Editing a nanobody against a transcriptional repressor smtB homolog

The target was a transcriptional repressor smtB homolog from Bacillota: MSSELTPADDEVYYLSEFFKVFADSTRIKILFVLREGEKCVNDIAAGLEMSQSSISHQLRVLKQNRLVKFRRDGKTIYYSLADDHVVNILCQGLEHIEE

The starting binder was this nanobody, numbered sequentially rather than by an antibody scheme: AVQLQASGGGFVQPGGSLRLSCAASGFTRKSYVMGWFRQAPGKEREFVSSINVLINSTNYADSVKGRFTISRDNSKNTVYLQMNSLRAEDTATYYCAKKDIRSDGPEYDYWGQGTQVTVSS

The two are predicted to dock like this:
Amino acid sequence: MSSELTPADDEVYYLSEFFKVFADSTRIKILFVLREGEKCVNDIAAGLEMSQSSISHQLRVLKQNRLVKFRRDGKTIYYSLADDHVVNILCQGLEHIEE
Amino acid sequence: AVQLQASGGGFVQPGGSLRLSCAASGFTRKSYVMGWFRQAPGKEREFVSSINVLINSTNYADSVKGRFTISRDNSKNTVYLQMNSLRAEDTATYYCAKKDIRSDGPEYDYWGQGTQVTVSS
Repeated sequence: MSSELTPADDEVYYLSEFFKVFADSTRIKILFVLREGEKCVNDIAAGLEMSQSSISHQLRVLKQNRLVKFRRDGKTIYYSLADDHVVNILCQGLEHIEE
Repeated sequence: AVQLQASGGGFVQPGGSLRLSCAASGFTRKSYVMGWFRQAPGKEREFVSSINVLINSTNYADSVKGRFTISRDNSKNTVYLQMNSLRAEDTATYYCAKKDIRSDGPEYDYWGQGTQVTVSS
């Protein structure tokens, strides 16, 4: 019992924590926005009609969980998907829901 | 079969306004991206604006931000492009296009016939 809940070494535990990052509608929307290409916080916020502070907060969560990456261009930070696996999981879920 | 019908083009003076419509039919999925593109003679087709209907996210080319607004009618599968403060450089054939939200990459799958917008004094 306790080995499945110990930190660091339980793949099932880490998979569970990974899916929890998806359990937020704003984070899901951000991931779908970024599938269309890289964007800065202002453009994501404008496109979703949400505050820049809310979007910035959620991007930090996504970055900490390696779901997004960023690059600097002058004063502007551009975010993009870390890889395509993340959005493909969401698309499978969407396919299931729409059955 | 997916069909897209773009309409609403015309002749207008600089500073004027036009509203383009794209009526869509022939698809069953609720999740898609609808885009507006334009092409002037002798130039490459360029992105203008898009709306992701799943997440209600809009996107605009820098050259049209603040002047153009994309919107949709939830009840009619119709997307609009409101074009204000028009300039001579906005003269082009405007095309609407659709892609499935699940499709990889930037390319749109279905294209309508264009509607001509001409901005001249």

Nothing was measured at the bench, and all structures and effects on binding are computed predictions.

Round 1 changed the binder from L to D at position 54, in CDR2, and predicted binding was reduced. L54 had rested against the target's F32 and L94, whereas the variant could not be placed reliably. A charged group probably suited this hydrophobic patch poorly. The starting design remained the incumbent, the best so far and the base for the next edit.

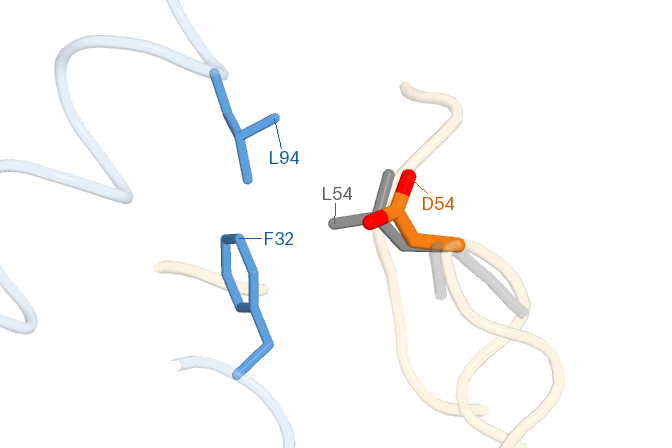
L to D at position 54 near target F32 and L94, with the old side chain gray, the new one orange and target residues blue. The close-ups each come from a single predicted structure, whose polar contacts are dashed; only those that persist from model to model count as bonds in the text.

Round 2 combined two CDR3 edits, I to L at position 101 and D to P at position 104, and predicted affinity rose sharply. Like the isoleucine, L101 lay against target F32 and made a backbone hydrogen bond to target R35. Position 104 traded a salt bridge with R35 for packing on target C91, while binder S57 gained a hydrogen bond to the backbone of target G47. Proline may have steadied the loop while offering a nonpolar surface, but neither edit could be credited alone. Both entered the incumbent.

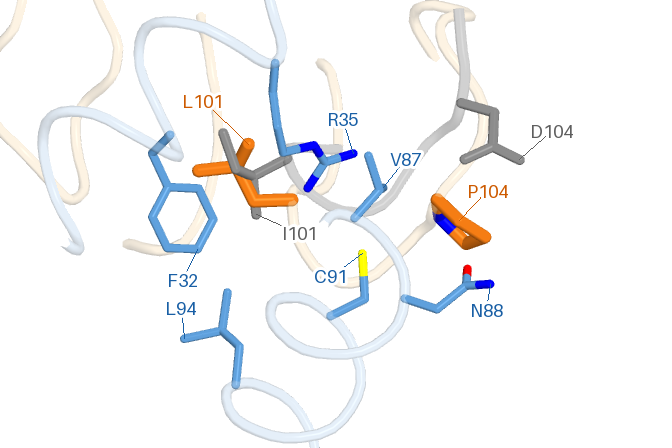
I to L at position 101 and D to P at position 104, with target residues including F32, R35 and C91.

In round 3, R to V at position 102 with P to F at position 104 was predicted to weaken binding greatly. V102 still touched target L94 and E95 but lacked the arginine's salt bridges to E95 and E98. F104 met target D84, V87 and N88 instead of C91. Lost charge pairing was a plausible cost, though it could not be separated from the loss of proline. Neither edit was kept.

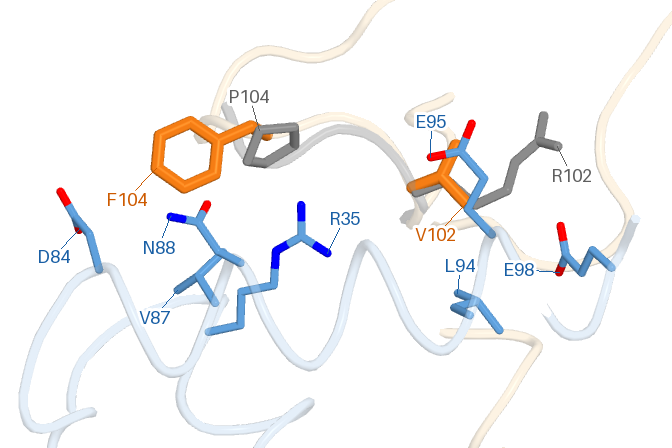
R to V at position 102 and P to F at position 104, with target residues including D84, V87, N88, E95 and E98.

Round 4, S to M at position 103 in CDR3, improved predicted binding. The residue's backbone hydrogen bond to target R35 persisted, so its own contacts did not explain the gain. The benefit may have been indirect: binder N52 gained hydrogen bonds to target E36 and the F32 backbone, and L101 settled against R35, although binder N59 lost its bond to target K39. This variant became the incumbent.

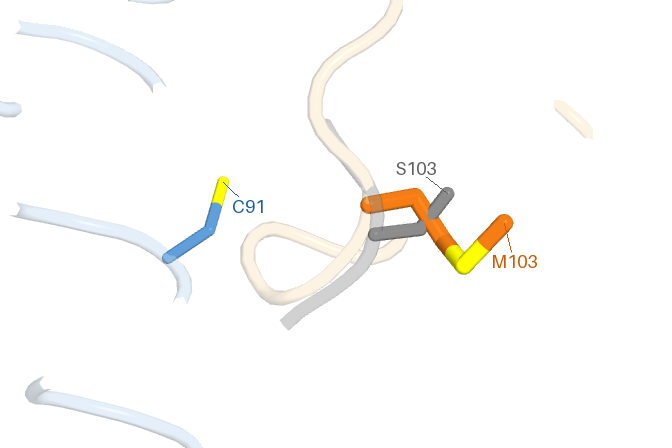
S to M at position 103, with target C91.

Round 5 introduced S to H at position 50, in CDR2, and predicted affinity fell steeply. Histidine preserved serine's hydrogen bond to target E36 and also pressed against that residue. However, binder V33 lost its contact with E36, and N52 its bond to the target's F32 backbone. The ring probably crowded its neighbors, and S50 was retained.

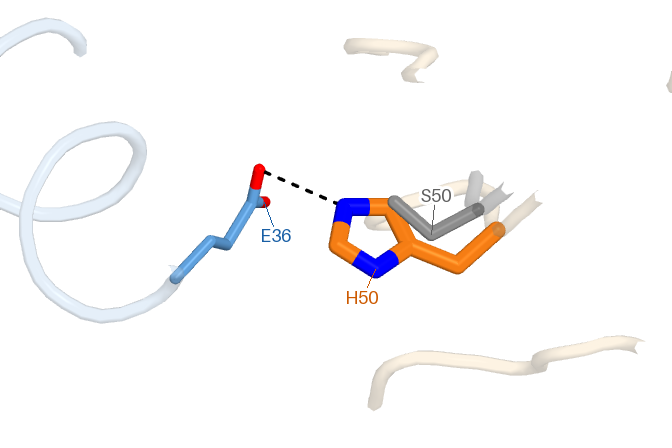
S to H at position 50, with target E36.

Y to K at position 108, the CDR3 edit of round 6, was expected to hurt binding badly. The tyrosine had only grazed target E36, and lysine found no lasting partner. Farther away, binder R29 lost its salt bridge to target E98. Direct contacts explained little, so the tyrosine may have supported the loop's shape. The incumbent stood.

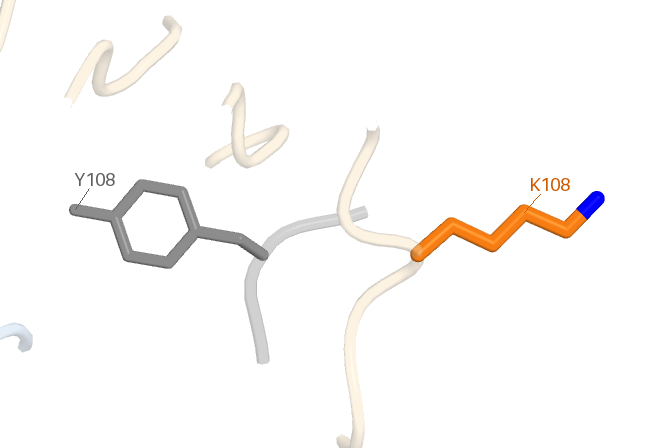
Y to K at position 108, with the old binder laid onto the new pose and no target residue near enough to draw.

Round 7 tried P to Y at position 104, which was predicted to diminish binding. Tyrosine maintained the contact with target C91 and reached N88 as well. Since the wider contact brought no benefit, proline's compact shape or backbone restraint probably mattered more. P104 stayed.

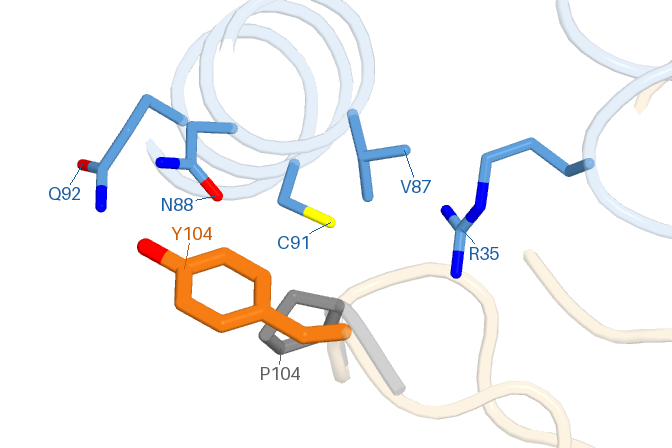
P to Y at position 104, with target R35, V87, N88, C91 and Q92.

Round 8 paired V to L at position 33, in CDR1, with K to R at position 99, in CDR3, and predicted binding was greatly reduced. L33 still contacted target E36. R99 added hydrogen bonds to the target backbone at R35 and E36 but, like lysine, held a positive charge near R35. Binder S50 and S31 lost their bonds to target E36 and E98, respectively. Two larger residues may have overfilled the space around E36, and both were dropped.

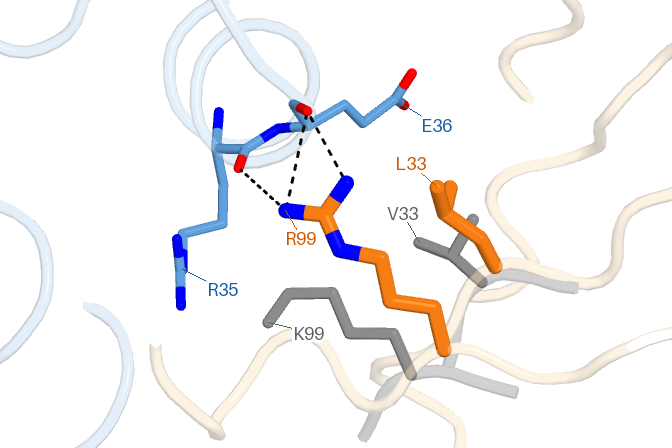
V to L at position 33 and K to R at position 99, with target R35 and E36.

Round 9 made the edits V to T at position 33 and I to V at position 55, in CDR2, and predicted affinity fell. T33 scarcely reached target E36, and binder S50 and N52 both lost their hydrogen bonds to it. V55 kept contact with the target's K29 and F32 but not with the target's own V33. Disruption around E36 was a likely cause, though this round alone could not assign it to either edit. The incumbent was unchanged.

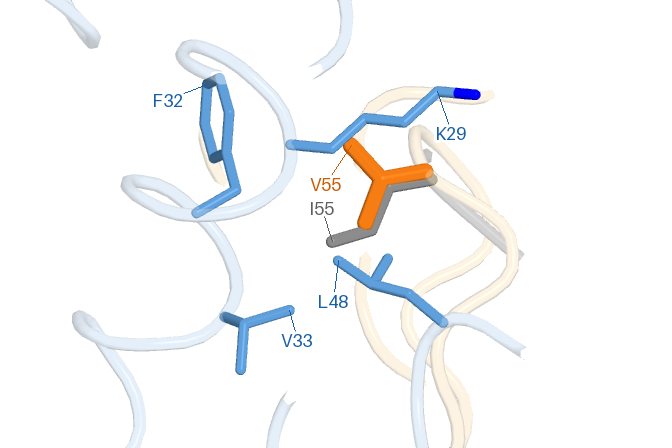
I to V at position 55, with target K29, F32, V33 and L48.

In round 10, S to N at position 50 was predicted to weaken binding. Asparagine still hydrogen-bonded to target E36, but binder L101 no longer leaned on target R35. Together with the histidine result, this suggested that the site favored a small side chain as well as a hydrogen bond. Serine stayed.

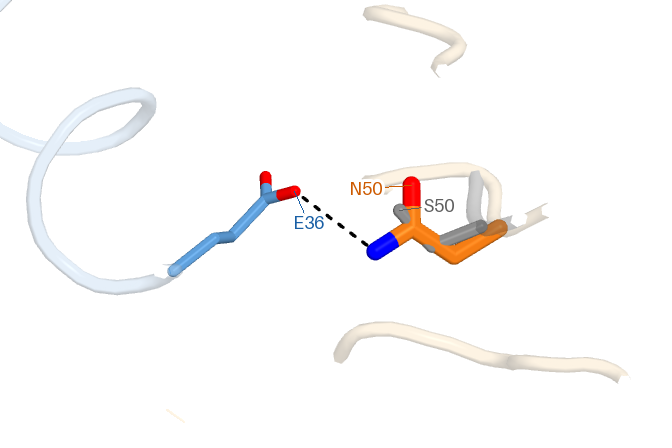
S to N at position 50, with target E36.

Round 11, N to W at position 59 in CDR2, reduced predicted binding. Asparagine had only brushed target K39, whereas tryptophan spread over target V33, E36, K39, D43 and G47 and hydrogen-bonded to E36. Meanwhile, binder N52 and S57 lost their bonds to the target backbone. The bulky ring apparently displaced interactions worth more than those it added, and it was not kept.

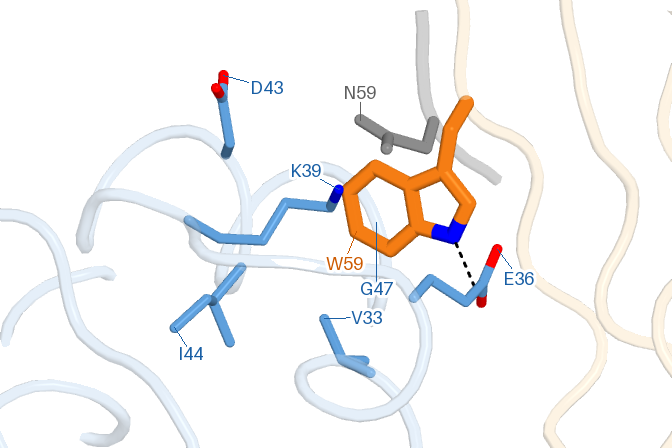
N to W at position 59, with target V33, E36, K39, D43, I44 and G47.

With L to K at position 101 in round 12, predicted affinity fell a long way. Leucine had nestled against target F32 and R35, and no dependable pose emerged for the lysine variant. A positive charge was presumably unwelcome beside both a hydrophobic ring and an arginine. The incumbent kept L101.

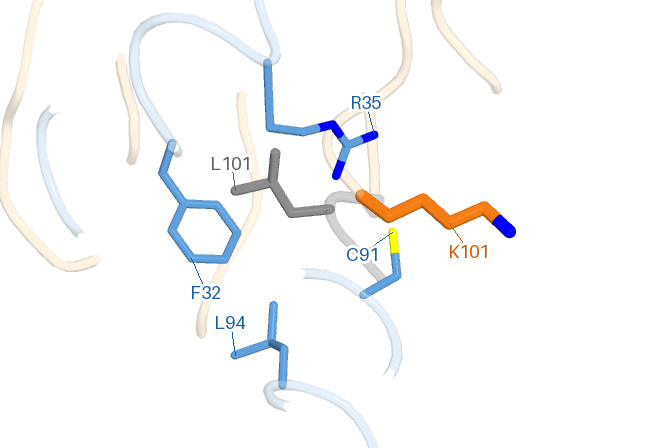
L to K at position 101, with the variant laid onto the earlier design's pose beside target F32, R35, C91 and L94.

Round 13 reversed a charge, K to E at position 99, and was expected to hurt binding. Glutamate replaced the like-charge encounter with target R35 by a salt bridge, yet binder S50 and N52 lost their hydrogen bonds to target E36. An acid suited to R35 may have unsettled the network around its acidic neighbor. K99 remained.

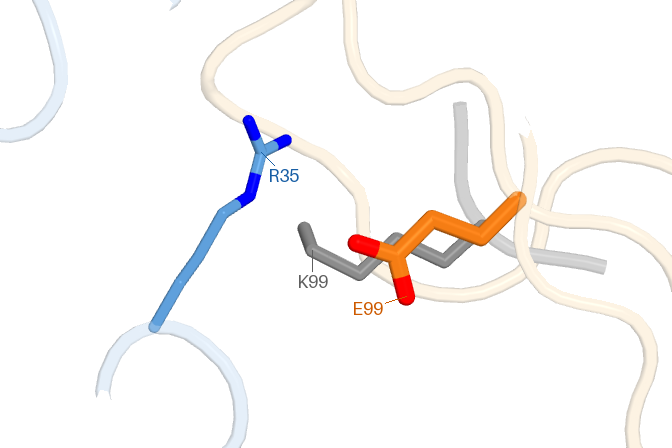
K to E at position 99, with target R35.

Round 14 applied I to V at position 55 alone, and it was predicted to strengthen binding. Isoleucine had touched target K29, F32 and V33, while valine touched K29 and L48. Binder N52 and S57 gained packing against target E36 and G47, respectively, suggesting that the smaller residue let CDR2 sit closer. V55 joined the incumbent. In hindsight, the loss in round 9 pointed to T33, alone or in combination.

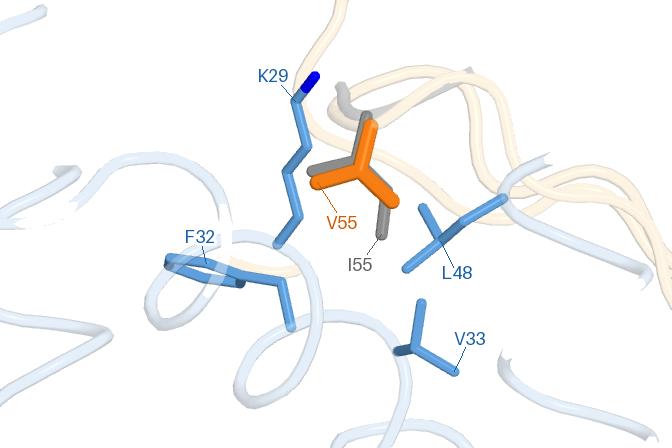
I to V at position 55, with target K29, F32, V33 and L48.

In round 15, S to T at position 31 in CDR1 lowered predicted affinity. Serine had lain against target L94 and hydrogen-bonded to E98, but threonine lost the bond and barely met L94. Its extra methyl group may have prevented the hydroxyl from lining up. The edit was set aside.

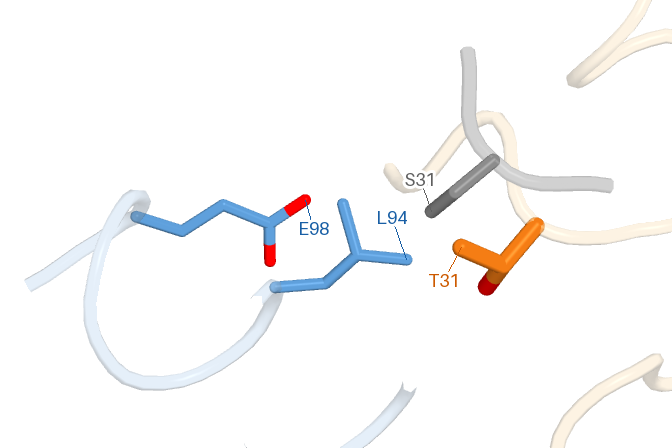
S to T at position 31, with target L94 and E98.

Round 16, P to E at position 104, was predicted to diminish binding. Glutamate hydrogen-bonded to target N88 but gave up the C91 contact and approached the negatively charged D84. Binder S31 and S50 also lost hydrogen bonds. Charge repulsion and the loss of proline's restraint could both have contributed, and the incumbent held.

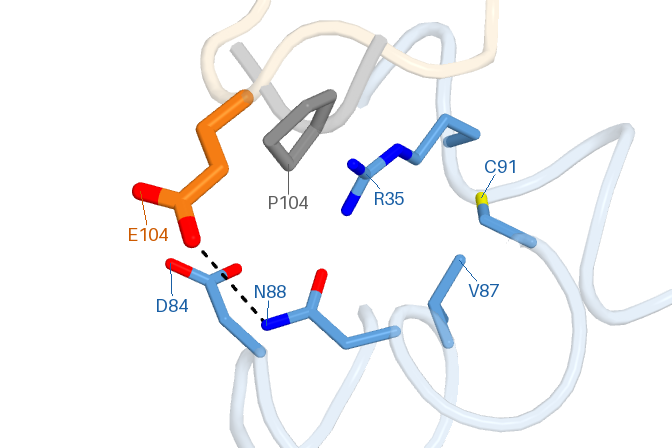
P to E at position 104, with target R35, D84, V87, N88 and C91.

The best design carried I to V at position 55, I to L at position 101, S to M at position 103 and D to P at position 104. Its predicted binding was greatly improved over the start, and its interface was modelled with confidence.

Its sequence was: AVQLQASGGGFVQPGGSLRLSCAASGFTRKSYVMGWFRQAPGKEREFVSSINVLVNSTNYADSVKGRFTISRDNSKNTVYLQMNSLRAEDTATYYCAKKDLRMPGPEYDYWGQGTQVTVSS

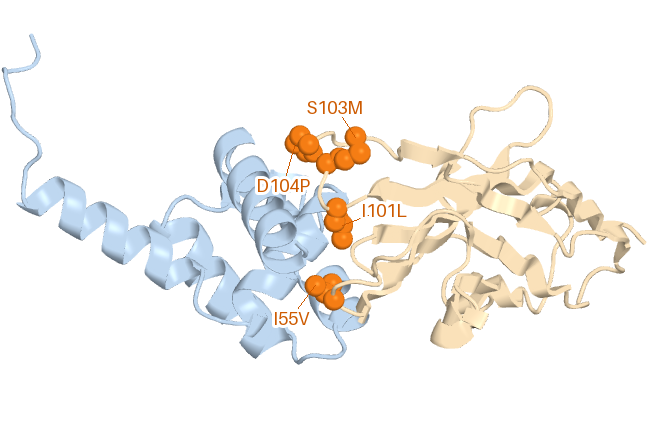
The whole final complex, with the target pale blue, the binder pale orange and side chains that differ from the start as orange spheres.

Against this target, the predictions favored nonpolar binder residues of moderate size: L54 and L101 around target F32, V55 against K29 and L48, and P104 against C91. They also favored methionine at position 103, although it bonded to target R35 through the backbone. On the polar side, the preferred design met target E98 with R29, R102 and a small S31, and surrounded target E36 with binder V33, S50 and N52. Binder S57 and T58 held the target backbone at G47, and framework K65 paired with target D43.

The predictions disfavored an acid at position 54 or 99, lysine at 101 or 108, larger residues at 31, 50 or 59, and replacement of P104. Added contacts were generally not expected to help when they came at the expense of existing hydrogen bonds to E36 and the target backbone.